# Shaping a minibinder for a GNAT acetyltransferase

The starting design is a 63-residue minibinder that rests its first and third helices against a GNAT family acetyltransferase from Bacteroidales. Every structure and binding outcome here is computed, not measured.

Target: MIRKGIFDDAAAIAEIFNYYVQTSTVIFSNTLLSADDMKQKLAPIVGQFPFYVWEEDGKVLGYCYAHKFHPDPVYAETWELTAYLDKNATGKGIGTKLLRFLIEQCRLAGAHTLVTFVTGGNEPCERMMTSLGFVQTGIIRQSGHKFNQYLDDVIYQLLL

Starting binder: NESEEEEEKRYLRNEIKGLYRMIKDDGDAELLAEYRRISKNPDASLKELRDLYRKLAKAFESQ

Structure prediction before any mutation:
Amino acid sequence: MIRKGIFDDAAAIAEIFNYYVQTSTVIFSNTLLSADDMKQKLAPIVGQFPFYVWEEDGKVLGYCYAHKFHPDPVYAETWELTAYLDKNATGKGIGTKLLRFLIEQCRLAGAHTLVTFVTGGNEPCERMMTSLGFVQTGIIRQSGHKFNQYLDDVIYQLLL
Amino acid sequence: NESEEEEEKRYLRNEIKGLYRMIKDDGDAELLAEYRRISKNPDASLKELRDLYRKLAKAFESQ
């Protein structure tokens, strides 16, 4: 069930986030977050931007939200999207459904441009972006450094 | 708490509208008619909006 994300989801969201921090290049961070750290990360989002979770049997299996792309007011209608699934929830269409719902809420809330960053070589995520109507607009080569390797940010855009 | 209830109703109306847009071509006709009736009623209760949300979300997630 898709439902509105809340601050009390921070522990479950941190668990999902930390899994990818430790095991993958899909998150450009080496820092594990506590539930309180995740609450702080969610503070500018809750009540300000669309934020949703996919919950089954009381378990959060995925989360997504929009946030500010850039602090300058000329960018106020440009939002960045974030979405991640529990490891055991991938490959079931949950990510696509969650993002389709988020995109519609961003449209209704007045976003004009949605932007997302995908690690270069993450073909499943790149295919998902394309299936949702995103277009690749650029690549920032070697912008990240993790696991002793340089990583590209591939930029995707959806005009609403 | 009136402000909080009205805020929740506003969020729910956007959420059910988004779900409706995503299922309207393939959704159950009675459910889609329920959406259209409730969306036109500015006095729909919080319970009515929550109930409609659950039905629409279930239909969307089962696609």

On binder helix 1, E15, L19 and M22 gather around target F101, while R21 forms a salt bridge with target E104. On helix 3, Y53, F60 and E61 meet the target's N-terminal strand. Each round mutates the baseline, meaning the best binder so far.

## Round 1

Problem: Comment on whether E15D with R21E favours or disfavours binding.

Solution: The pair is predicted to disfavour binding and is dropped. In the baseline, E15 hydrogen-bonds to target Y52 and R21 pairs with target E104. Shortening one and reversing the other's charge could disturb both links, but the variant has no reliable pose to check.

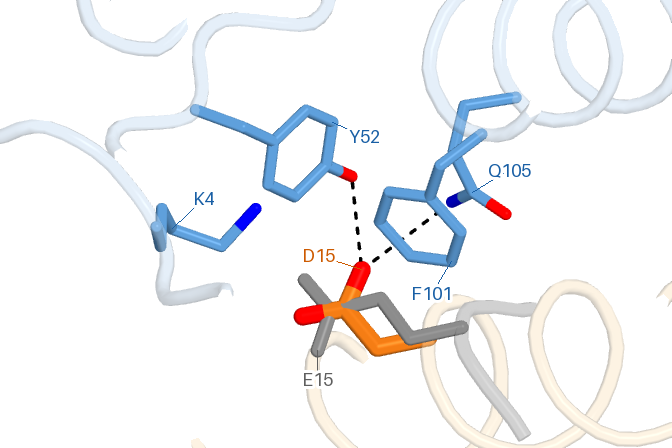
E15D near target K4, Y52, F101 and Q105, with the old side chain gray, the new one orange and target residues blue. Dashes in these pictures mark polar contacts in a single prediction; the discussion ignores those that don't recur across predictions.

## Round 2

Problem: Is the variant with L19S and E61Y a tighter or looser binder than the baseline?

Solution: Much looser, by prediction, so neither mutation stays. L19 lay against target F101, and E61 against target M1 and W54. The variant cannot be placed confidently; serine's lost hydrophobic surface, tyrosine's bulk or both could be responsible.

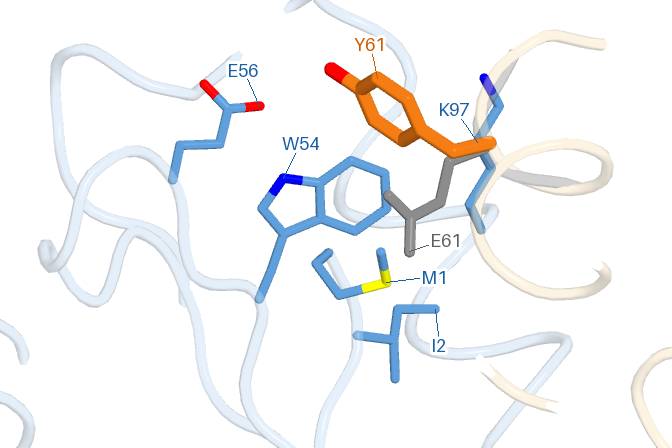
E61Y laid onto the earlier pose, with target M1, I2, W54, E56 and K97.

## Round 3

Problem: Explain whether E15D alone gains or loses affinity.

Solution: It loses predicted affinity and is discarded. No dependable pose emerges. Aspartate keeps the charge but is one carbon shorter, so in this background it may reach target Y52 and F101 less well.

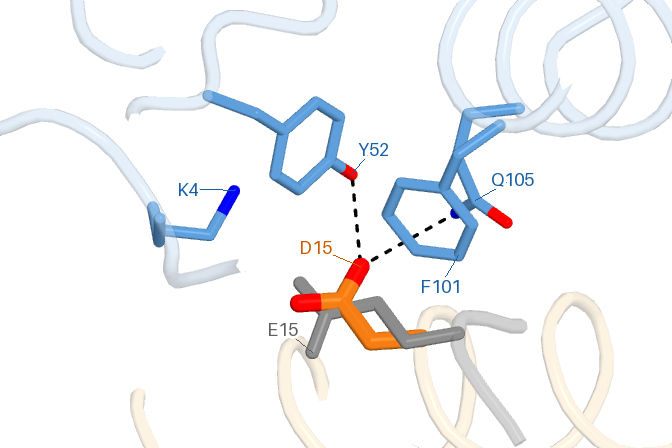
E15D beside target K4, Y52, F101 and Q105.

## Round 4

Problem: Does M22L favour or disfavour binding?

Solution: It strongly favours predicted binding and joins the baseline. Leucine on helix 1 touches target R100, F101 and E104, just as methionine did, so the contacts alone do not explain the gain. Its branched, less flexible side chain may fit this spot more snugly.

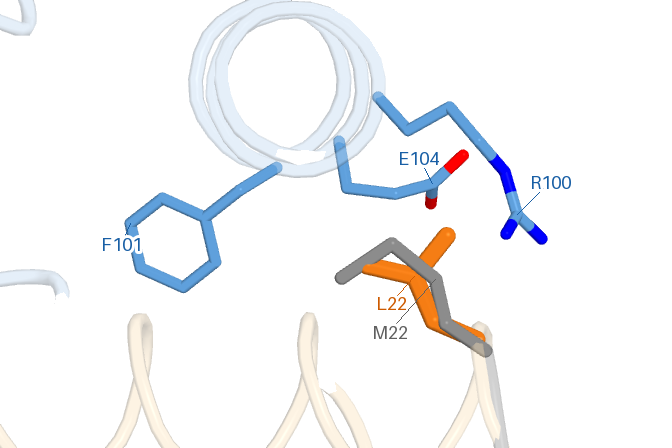
M22L beside target R100, F101 and E104.

## Round 5

Problem: Does E15V with L22S give a tighter or looser binder?

Solution: A far looser one in the model, and the baseline stands. The pose is unresolved, but valine cannot make E15's hydrogen bond to target Y52, and serine offers target F101 little hydrophobic surface. Either mutation could contribute.

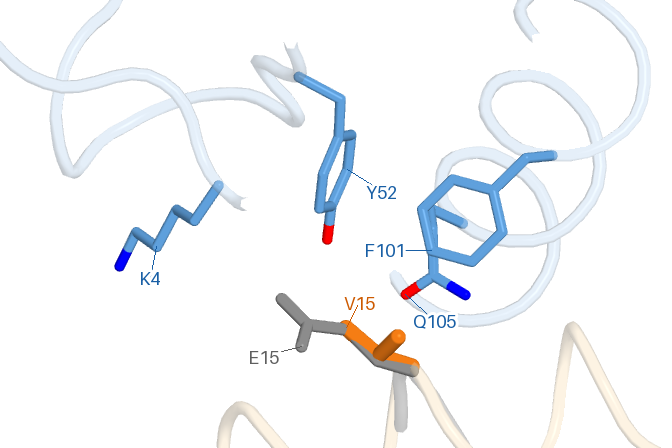
E15V laid onto the earlier pose, with target K4, Y52, F101 and Q105.

## Round 6

Problem: Does the E61M variant gain or lose affinity?

Solution: It loses much of its computed affinity, so E61 stays. In the starting design, this glutamate hydrogen-bonds to the backbone of target M1 and I2. Methionine lacks the carboxylate, which may be why no convincing pose remains.

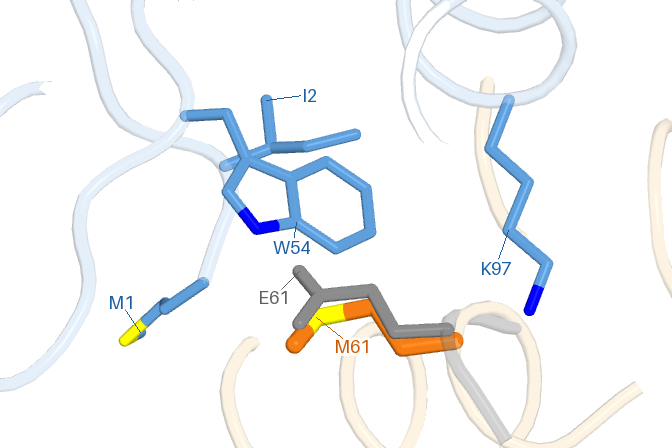
E61M beside target M1, I2, W54 and K97.

## Round 7

Problem: Comment on whether N14V with E15D favours or disfavours binding.

Solution: The pair favours predicted binding, and both mutations enter the baseline. V14 keeps the backbone hydrogen bond to target Q105. D15 retains the contacts with target Y52 and F101 and adds a hydrogen bond to Q105. Elsewhere, binder R21 settles against target E104 and L108, and binder R54 against target M1.

E15D hurt in round 3, so its effect may depend on V14 or L22. Neither new mutation can take sole credit.

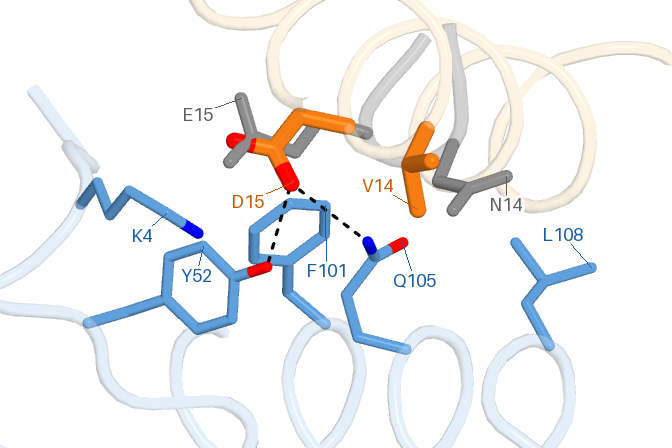
E15D and N14V beside target K4, Y52, F101, Q105 and L108.

## Round 8

Problem: Is the Y11D variant tighter or looser than the baseline?

Solution: Neither; predicted affinity is about the same, and Y11 stays. Both side chains touch target K4 from helix 1, and aspartate shows no salt bridge despite the opposite charges.

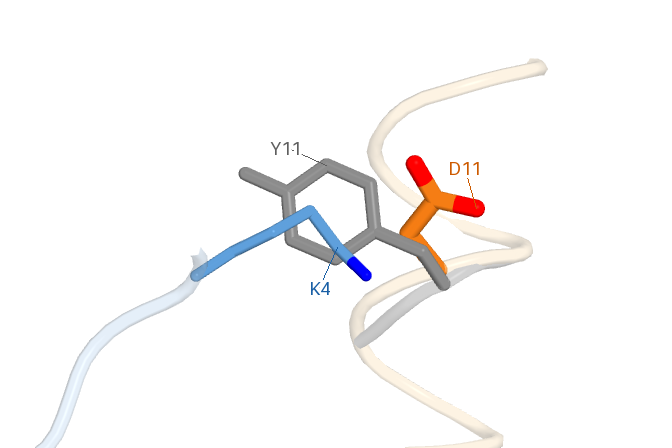
Y11D beside target K4.

## Round 9

Problem: Explain whether Q63Y gains or loses affinity.

Solution: It loses modelled affinity and is dropped. Q63, in the binder's terminal loop, makes a backbone hydrogen bond to target K97, whereas tyrosine only grazes that residue. The ring may shift the chain's end.

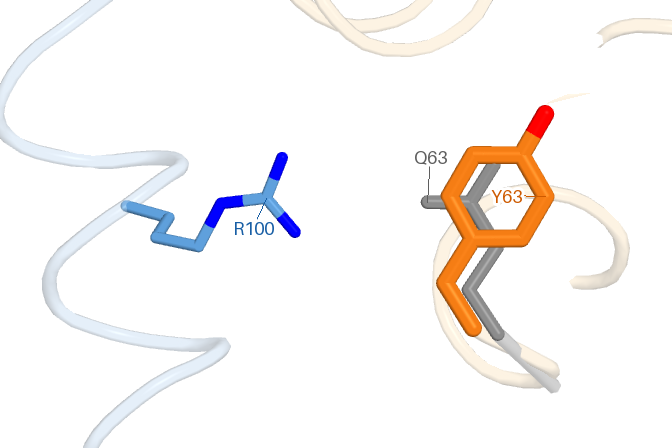
Q63Y beside target R100.

## Round 10

Problem: Does Y53F favour or disfavour binding?

Solution: It is predicted to do neither, so Y53 remains. Removing the hydroxyl trades a hydrogen bond to the backbone of target I2 for packing against that residue, apparently an even exchange.

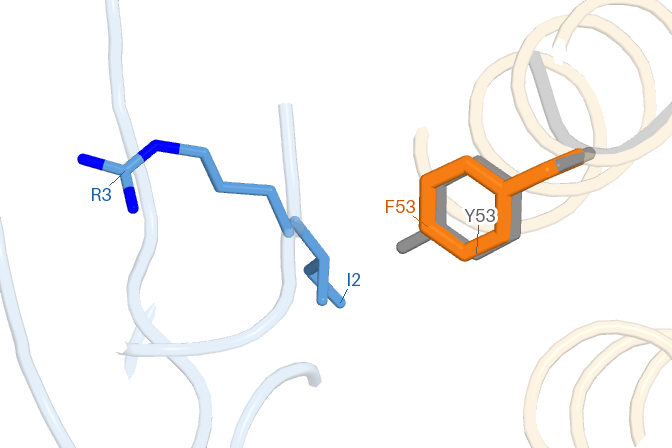
Y53F beside target I2 and R3.

## Round 11

Problem: Does K58E make binding tighter or looser?

Solution: Neither; computed affinity roughly matches the baseline, which stands. Neither residue makes lasting target contact from this helix 3 position, which probably explains why reversing the charge matters little.

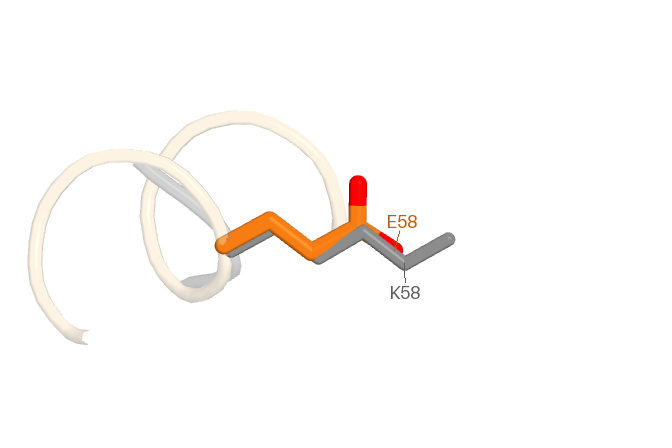
K58E, with no target residue close enough to draw.

## Round 12

Problem: Does the F60R variant gain or lose affinity?

Solution: Predicted affinity falls sharply, and F60 is kept. Its ring nestles against target I2, K97 and R100. Arginine yields no trustworthy pose, plausibly because it removes that ring and brings positive charge near two basic residues.

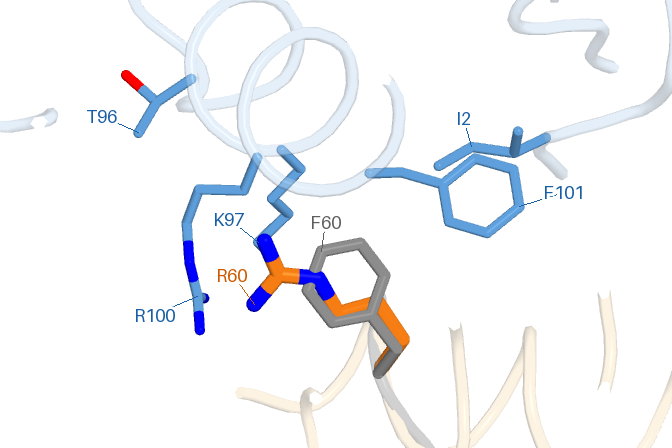
F60R laid onto the earlier pose, with target I2, T96, K97, R100 and F101.

## Round 13

Problem: Comment on whether V14F favours or disfavours binding.

Solution: It favours binding in the model and is carried forward. The backbone hydrogen bond to target Q105 persists, and the ring adds packing against target Q105, L108 and A109. It seems to cover a largely nonpolar patch beyond valine's reach.

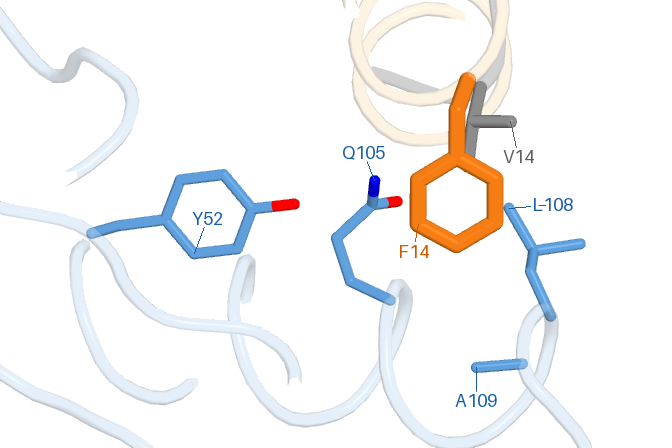
V14F beside target Y52, Q105, L108 and A109.

## Round 14

Problem: Is the R21P variant a tighter or looser binder?

Solution: It is predicted to be far looser, so R21 stays. Proline merely brushes target E104, giving up the salt bridge and the packing against E104 and L108, and it may also distort helix 1. Added contact between binder L22 and target R100 does not compensate.

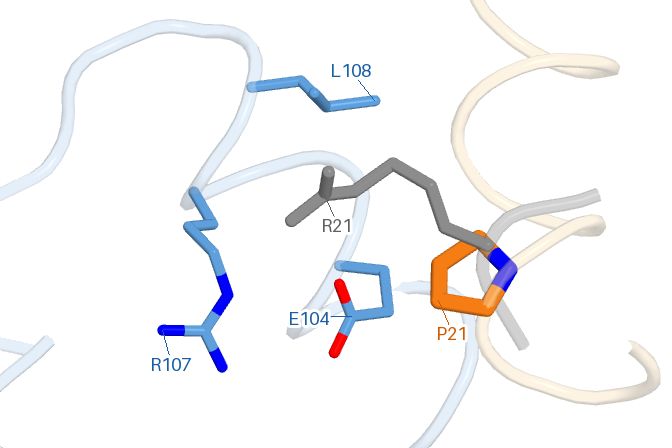
R21P beside target E104, R107 and L108.

## Round 15

Problem: Explain whether G18L gains or loses affinity.

Solution: It suffers a large predicted loss and is discarded. G18 on helix 1 skims target F101, E104, Q105 and L108. Leucine probably has no room there, although the variant gives no firm pose to confirm a clash.

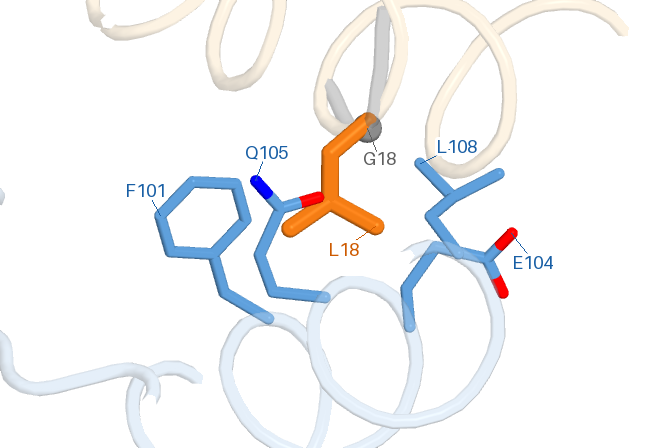
G18L laid onto the earlier pose, with target F101, E104, Q105 and L108.

## Round 16

Problem: Does D15L favour or disfavour binding?

Solution: It strongly disfavours predicted binding, so D15 stays. Leucine still touches target Y52 and F101 but loses the hydrogen bonds to Y52 and Q105, suggesting that packing alone is insufficient here. Binder R21 also stops packing against target E104, while binder L22 and E61 gain contacts with target R100 and M1, respectively.

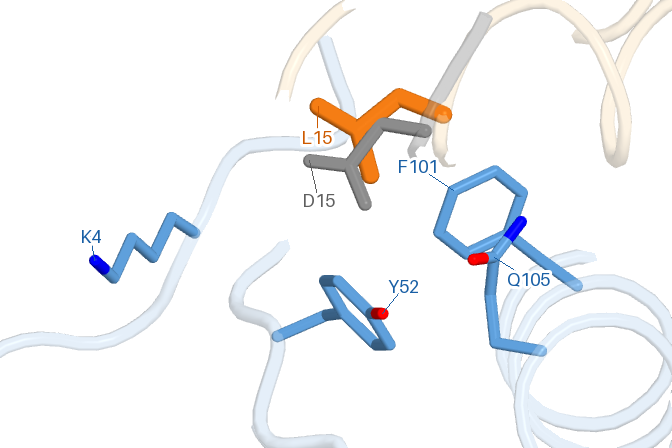
D15L beside target K4, Y52, F101 and Q105.

## What the target wants

The best design carries N14F, E15D and M22L. It is predicted to bind far better than the start, with a confidently modelled interface.

Final binder: NESEEEEEKRYLRFDIKGLYRLIKDDGDAELLAEYRRISKNPDASLKELRDLYRKLAKAFESQ

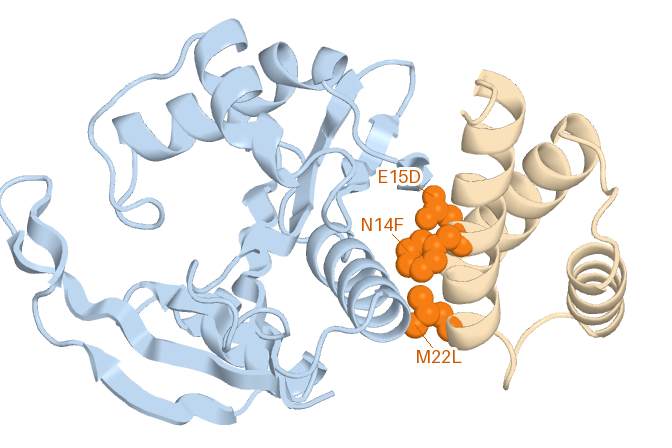
The final complex, with the target pale blue, the binder pale orange and side chains that differ from the start as orange spheres.

On binder helix 1, the predictions favour an aromatic ring at 14 over target L108 and A109, and leucine at 22 against target F101. Position 15 suits a carboxylate, with aspartate bonding to target Y52 and Q105 in the final background. Glycine at 18 allows close approach, and arginine at 21 pairs with target E104.

On helix 3, they favour phenylalanine at 60 against target I2, K97 and R100, and glutamate at 61 for the backbone of the target's first strand. Binder positions 11, 53 and 58 tolerate the mutations tried.

The predictions argue against bulk at 18, proline at 21, arginine at 60, tyrosine at 63, and nonpolar replacements for the acids at 15 and 61.